The target is a LexA family transcriptional regulator from Enterobacterales, possibly just one domain of it.

Target sequence: MAVEVKYVVIREGEEKMSFASKKEADAYDKMLDLAEVLGDWLGTGPVALEDEMRDQMALWLAEQKDALSGILKSGKLPGAEAEEPAAASASADAEPTDAVDIKSAQKRAKVA

Starting minibinder, 74 residues: NNHGLPRMITVPLPAEDADGRRYAFYIIMEVNPAKREENVRRFIRVLRAIAKNFSADQAEKIIERGLKQFLAQN

Structure prediction before any mutation:
């Protein structure tokens, strides 16, 4: 006769994710704690992020905390691409829009 | 007819560990309605295995609450 046990992480009354062991569920729940802190921290930054975008970034950073810690310690990328900010900061304005013509991408005025 | 045929049940059980983290754990178990005492014994064995992941205080609560909920369903 078959028996299966699922450990389900609950946040604010909602079932978030299920795991086969408590250890895995604990790790996920701790990662959610970290994501919440990172989201609050991102909100203090210079970039105005929509709530959904901020939460997604915070979650990803929390999931990747070991890689992030390595980058901070070494200054070198382990091969992960997601946070490469150069692209984001350069064009992220969102709406350079209309404006930005690519050929001026190297202009110092744009770099600022 | 369905009398005595095995069926799957799901017993959801909220729990909180020593660090204050909240879970629901779901015990999904095949039961035979004609063998109620065996079903209870098997369920208690599963509860004890789960309870090993918790402190003694929480383990006692898990076993008590889980059995109460199982008996209410079956």
């Amino acid at each position: 006769m078959a028996v299966e046990v699922k450990y389900v992480v609950i946040r604010e009354g909602e079932e978030k994710m299920s795991f086969a062991s408590k250890k895995e569920a604990d790790a996920y729940d701790k990662m959610l704690d970290l994501a919440e802190v990172l989201g609050d921290w991102l909100g203090t930054g210079p970039v105005a992020l929509e709530d959904e975008m901020r939460d997604q970034m915070a979650l990803w950073l929390a999931e990747q905390k070991d890689a992030l810690s390595g980058i901070l310690k070494s200054g070198k990328l382990p091969g992960a691409e997601a946070e490469e900010p150069a692209a984001a900061s350069a064009s992220a304005d969102a709406e350079p829009t209309d404006a930005v013509d690519i050929k001026s991408a190297q202009k110092r005025a744009k770099v600022a | 007819n369905n009398h005595g045929l095995p069926r799957m049940i799901t017993v959801p059980l909220p729990a909180e560990d020593a660090d204050g983290r909240r879970y629901a754990f779901y015990i999904i178990m095949e039961v035979n309605p004609a063998k109620r005492e065996e079903n209870v014994r098997r369920f208690i064995r599963v509860l004890r295995a789960i309870a090993k992941n918790f402190s003694a205080d929480q383990a006692e609560k898990i076993i008590e609450r889980g059995l109460k909920q199982f008996l209410a369903q079956n």

The site spans the target's N-terminal M1 and A2, strand residues V3 to R11 and E15, and a helical face from K22 to D33. All structures and outcomes here are computed, not measured. Each design makes one replacement in the template, the best binder so far.

## Design 1: I50→L

I50, in the binder's first helix, rests against target V5 and Y7. Does I50→L leave predicted affinity intact?

Result: No, it drops. No reliable pose emerges. Leucine is just as large and greasy, so the branching of the side chain probably matters.

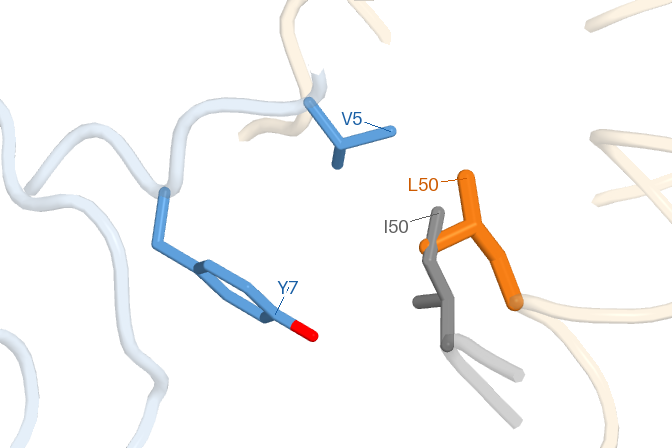
I50→L beside target V5 and Y7, with the old side chain gray, the new one orange and target residues blue. The close-ups each come from a single predicted structure, whose polar contacts are dashed; the discussion ignores those that don't recur across predictions.

## Design 2: Y26→K

Y26, on the binder's second strand, pairs backbones with target K6, touches V8 and hydrogen-bonds to E15. Y26→K: keep or toss?

Result: Toss; modelled binding worsens. The pose is uncertain, but a possible attraction to target E15 apparently cannot make up for losing the ring.

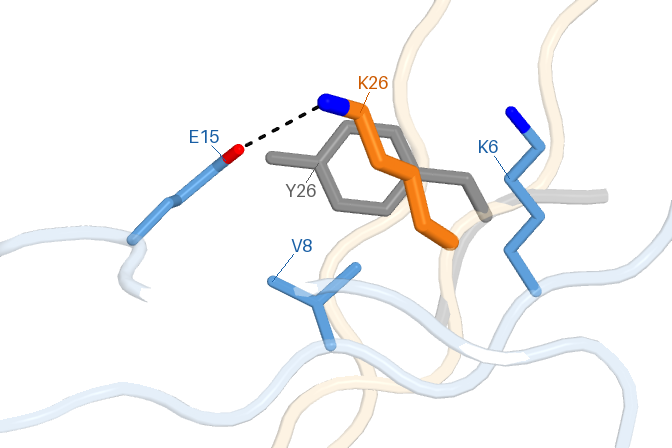
Y26→K with target K6, V8 and E15.

## Design 3: R21→Q

The binder's second-strand R21 forms salt bridges with target D29 and D33 and touches K30, close to the positive R11. Would R21→Q give a firmer hold?

Result: No, a weaker one is predicted. The binder has no dependable placement, plausibly because neutral glutamine cannot form those bridges.

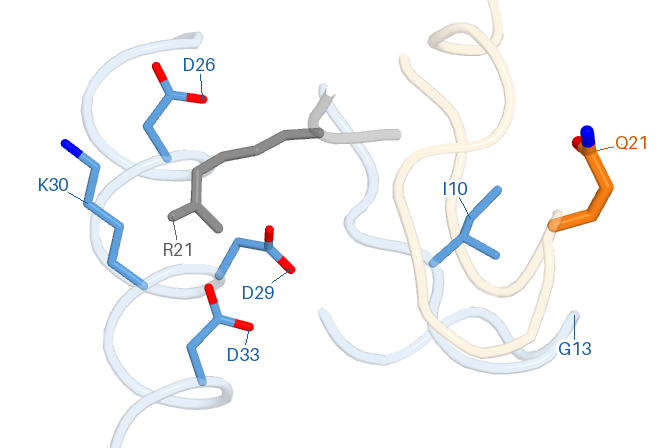
R21→Q laid onto the earlier pose, near target D29, K30 and D33.

## Design 4: N53→Q

N53, in the binder's first helix, hydrogen-bonds to target Y7 and touches K22. Is N53→Q better, worse or a tie?

Result: Better in the prediction, and it becomes the template. Glutamine keeps both contacts, while binder E30 gains contacts with target A2, and binder N32 with target M1. The longer amide may let the binder settle more comfortably.

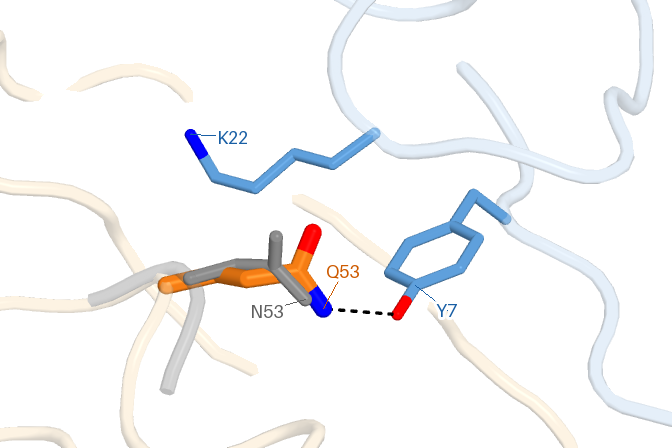
N53→Q with target Y7 and K22.

## Design 5: E30→Y

The binder's second-strand E30 lies against target M1 and A2, hydrogen-bonding to the latter's backbone. Does predicted affinity survive E30→Y intact?

Result: No, it falls. Tyrosine keeps only the backbone pairing, and binder N32 and R42 lose target M1. The ring seems less able to secure the target's N-terminus.

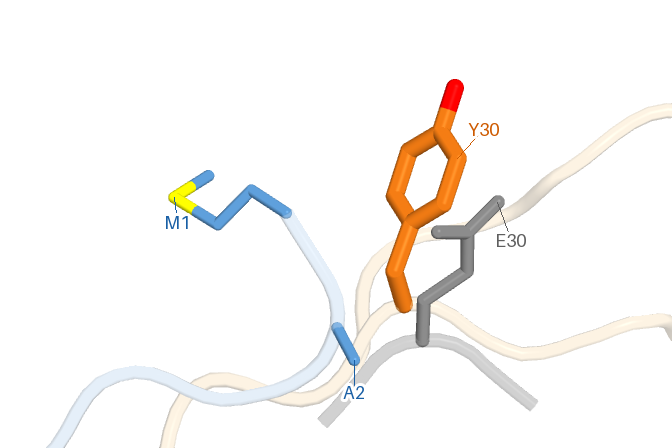
E30→Y with target M1 and A2.

## Design 6: I28→V

Binder I28, on the same strand, pairs backbones with target E4 and leans on E4 and K6. Keep or toss I28→V?

Result: Toss; computed binding weakens. The pairing stays but the packing goes, as does binder N32's contact with target M1. Valine is probably too short to reach across.

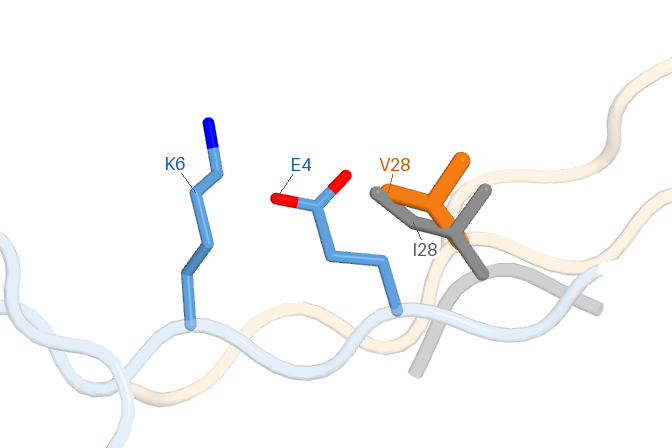
I28→V with target E4 and K6.

## Design 7: I50→Y

In this template, the helix residue I50 touches target V5. Would the binder hold more firmly with I50→Y?

Result: No, far less firmly, by prediction. No trustworthy pose is found. Together with the leucine result, this suggests a snug space that a large, polar-tipped ring overfills.

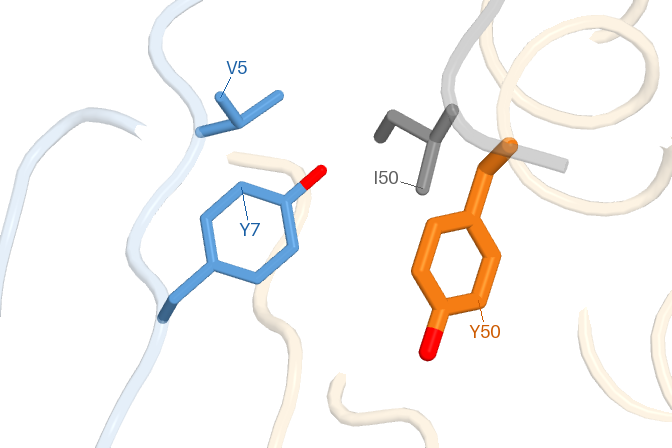
I50→Y with target V5 and Y7.

## Design 8: F54→E

F54, in a binder loop, lies against target K22. Does F54→E rate better, worse or a tie?

Result: Far worse in predicted binding, with no settled pose. An acid beside lysine sounds attractive, but lysine also has a long hydrocarbon stem, and covering it may matter more here.

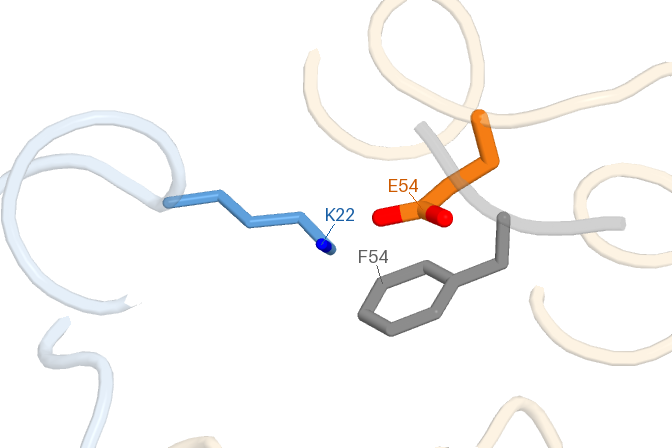
F54→E with target K22.

## Design 9: F25→W

The binder's second-strand F25 sits against target Y7. Does F25→W preserve affinity?

Result: No, predicted affinity drops sharply. The new contacts cannot be read reliably, though tryptophan's double ring is plausibly too bulky for this spot.

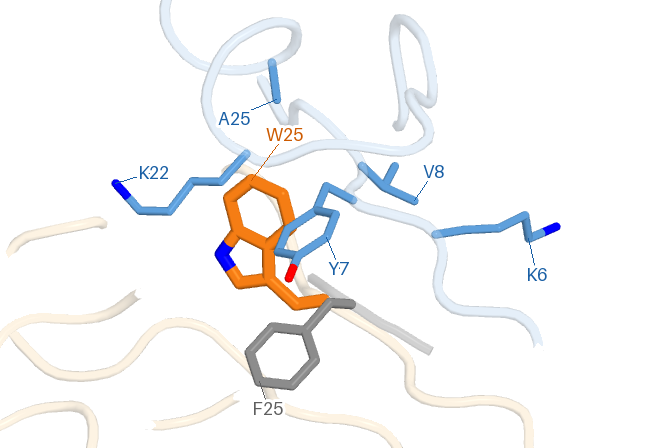
F25→W laid onto the earlier pose, near target Y7, K22 and A25.

## Design 10: Y23→V

Binder Y23, also on the second strand, touches target K22 and A25 and hydrogen-bonds to D26. Y23→V: keep or toss?

Result: Either; predicted binding is about the same, and the template stays. Valine touches target A25 and D29. Binder D17 loses its salt bridge to target K22, while binder R22 gains backbone pairing with target I10. The gains and losses may cancel.

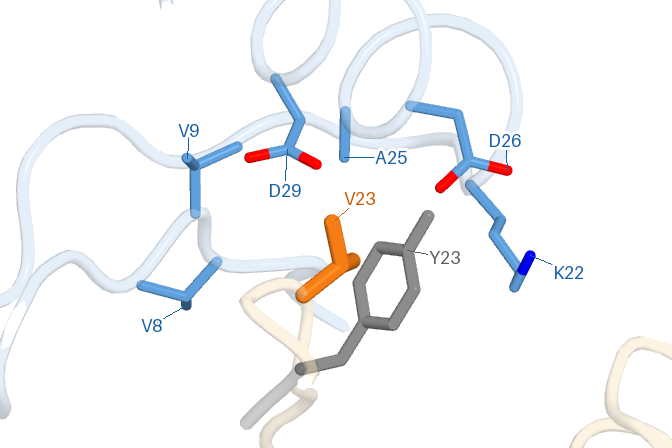
Y23→V with target K22, A25, D26 and D29.

## Design 11: Y23→K

Binder Y23 thus still meets target K22, A25 and D26. Would Y23→K tighten the grip?

Result: No, the modelled grip loosens. Lysine touches target V9 and A25 and bridges to D26 and D29. However, binder R21 loses its bridge to target D29, and binder D17 its bridge to target K22. The new charge seems to compete with existing pairs.

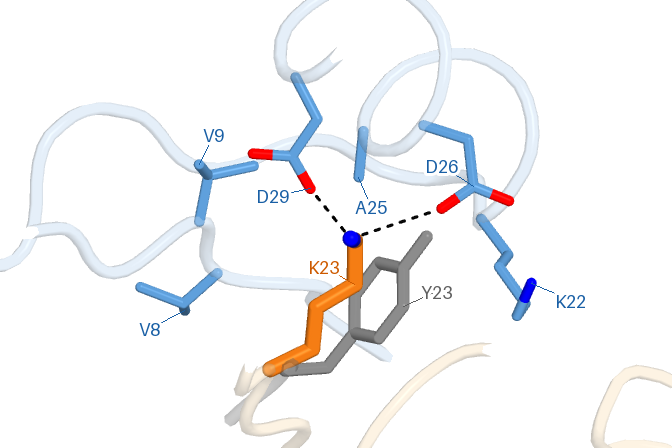
Y23→K with target V9, A25, D26 and D29.

## Design 12: Q53→K

The binder's helix residue Q53 hydrogen-bonds to target Y7 and touches K22. Better, worse or a tie for Q53→K?

Result: Worse, as computed, and the pose is unresolved. Unlike either amide, lysine cannot accept a hydrogen bond, and it may repel target K22.

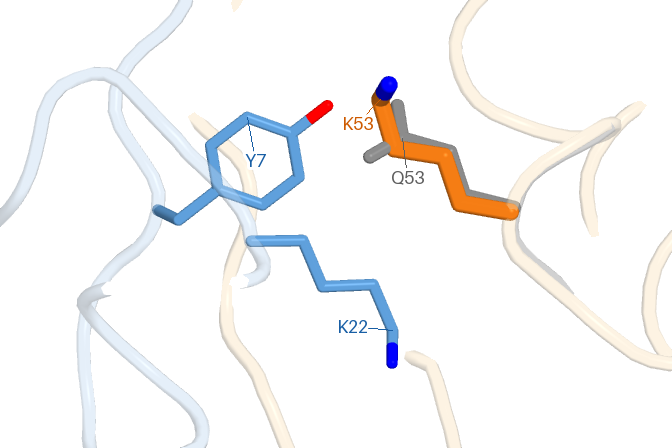
Q53→K with target Y7 and K22.

## Design 13: M29→V

M29, on the binder's second strand, nestles against target V3. Does M29→V leave affinity intact?

Result: No, expected affinity falls steeply. There is no reliable pose to inspect. Valine generally suits strands, so the likelier problem is losing methionine's reach and flexibility.

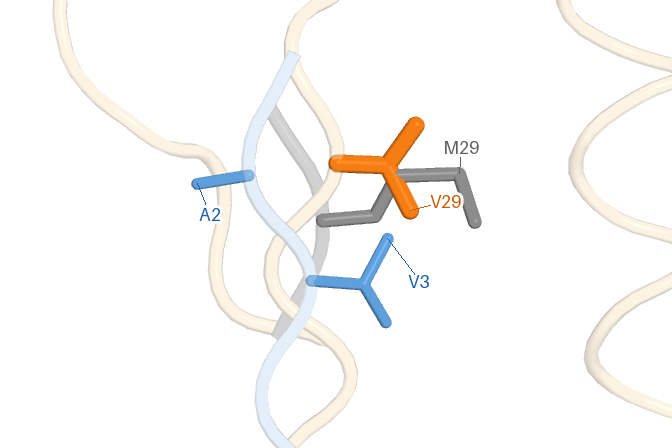
M29→V laid onto the earlier pose, near target A2 and V3.

## Design 14: R21→K

Binder R21 bridges target D29 and D33, and lysine carries the same charge. Keep or toss R21→K?

Result: Toss; predicted binding worsens, with no clear placement. Since glutamine also falls short, arginine's broad, forked tip is probably what engages both aspartates at once.

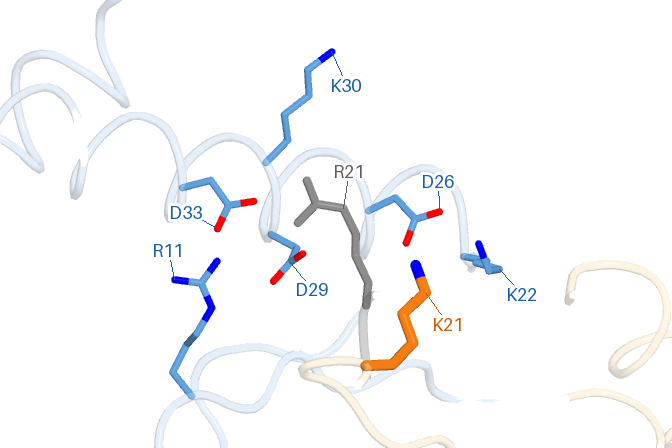
R21→K with target D29, K30 and D33.

## Design 15: F25→Y

Binder F25 contacts target Y7. Would F25→Y, which adds only a hydroxyl, hold the target more firmly?

Result: No, less firmly in the model. Tyrosine loses target Y7 and only grazes K6. Binder Y23 gains contact with target V9 and D26, but binder E30 loses contacts with target A2. The extra length or polarity seems unwelcome.

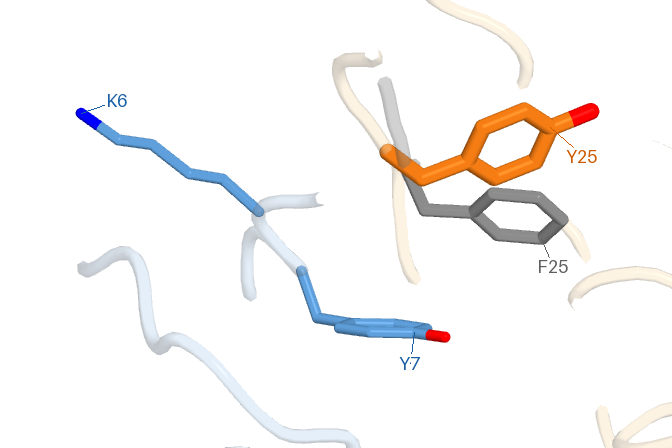
F25→Y with target K6 and Y7.

## Design 16: P12→R

P12, on the binder's first strand, has no consistent contact with the target. Is P12→R better, worse or a tie?

Result: Far better in predicted binding, making it the new template. Arginine forms a salt bridge with target E15. Binder R22 gains backbone pairing with target I10, and binder Y23 packs against target V9 and D26. Both adding the charge and removing a strand-disrupting proline may help; this design cannot separate them.

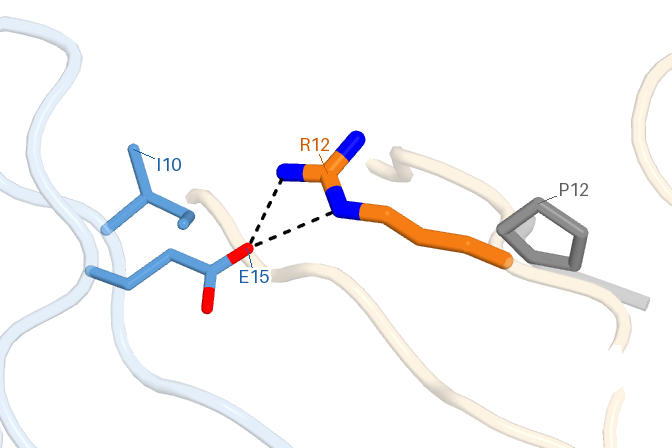
P12→R with target I10 and E15.

## Design 17: F25→I

Binder F25 still rests on target Y7. Does F25→I leave affinity unchanged?

Result: No, predicted affinity rises, and this becomes the template. Isoleucine keeps the contact with target Y7, while binder Y23 and Q53 lose packing against target V9 and Y7 respectively. The contacts do not explain the gain, though a compact, nonpolar side chain may fit better than any of the rings.

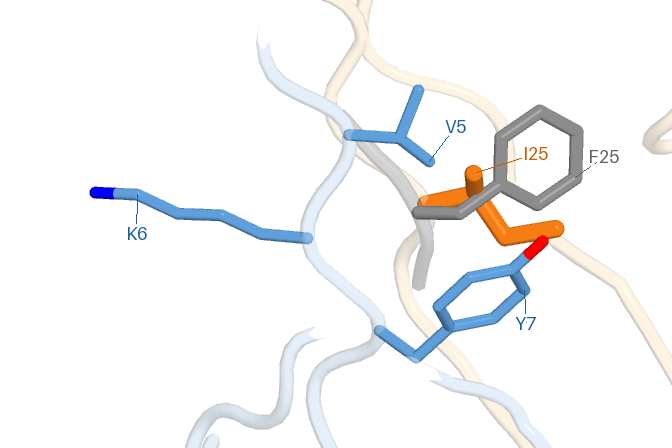
F25→I with target V5, K6 and Y7.

## What this target wants

The best design carries N53→Q, P12→R and F25→I. It has a confidently modelled interface and is predicted to bind far better than the start.

Final sequence: NNHGLPRMITVRLPAEDADGRRYAIYIIMEVNPAKREENVRRFIRVLRAIAKQFSADQAEKIIERGLKQFLAQN

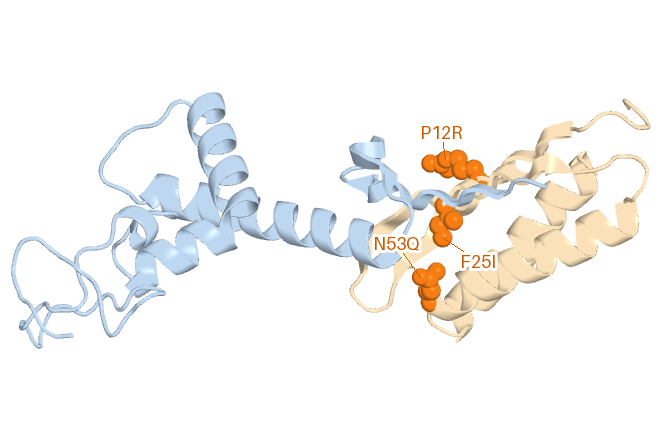
The final complex, with the target pale blue, the binder pale orange and the side chains that differ from the start as orange spheres.

The predictions favor a binder strand that pairs its backbone with target A2, E4, K6, V8 and I10. Along that binder strand, they prefer isoleucine to an aromatic ring at 25, along with tyrosine at 26, the reach of isoleucine at 28 and methionine at 29, and glutamate at 30. Beyond it, they favor binder I50 against target V5, binder Q53 hydrogen-bonded to target Y7, and binder F54 against target K22.

Arginine is favored at binder position 12, facing target E15, and at 21, facing target D29 and D33, where even lysine falls short. Binder position 23 accepts tyrosine or valine.

The predictions argue against larger rings at binder position 25, reshaping 50, shortening 28 or 29, and placing lysine at 23, 26 or 53 or glutamate at 54. An opposite charge nearby is not enough reason to give up an existing contact.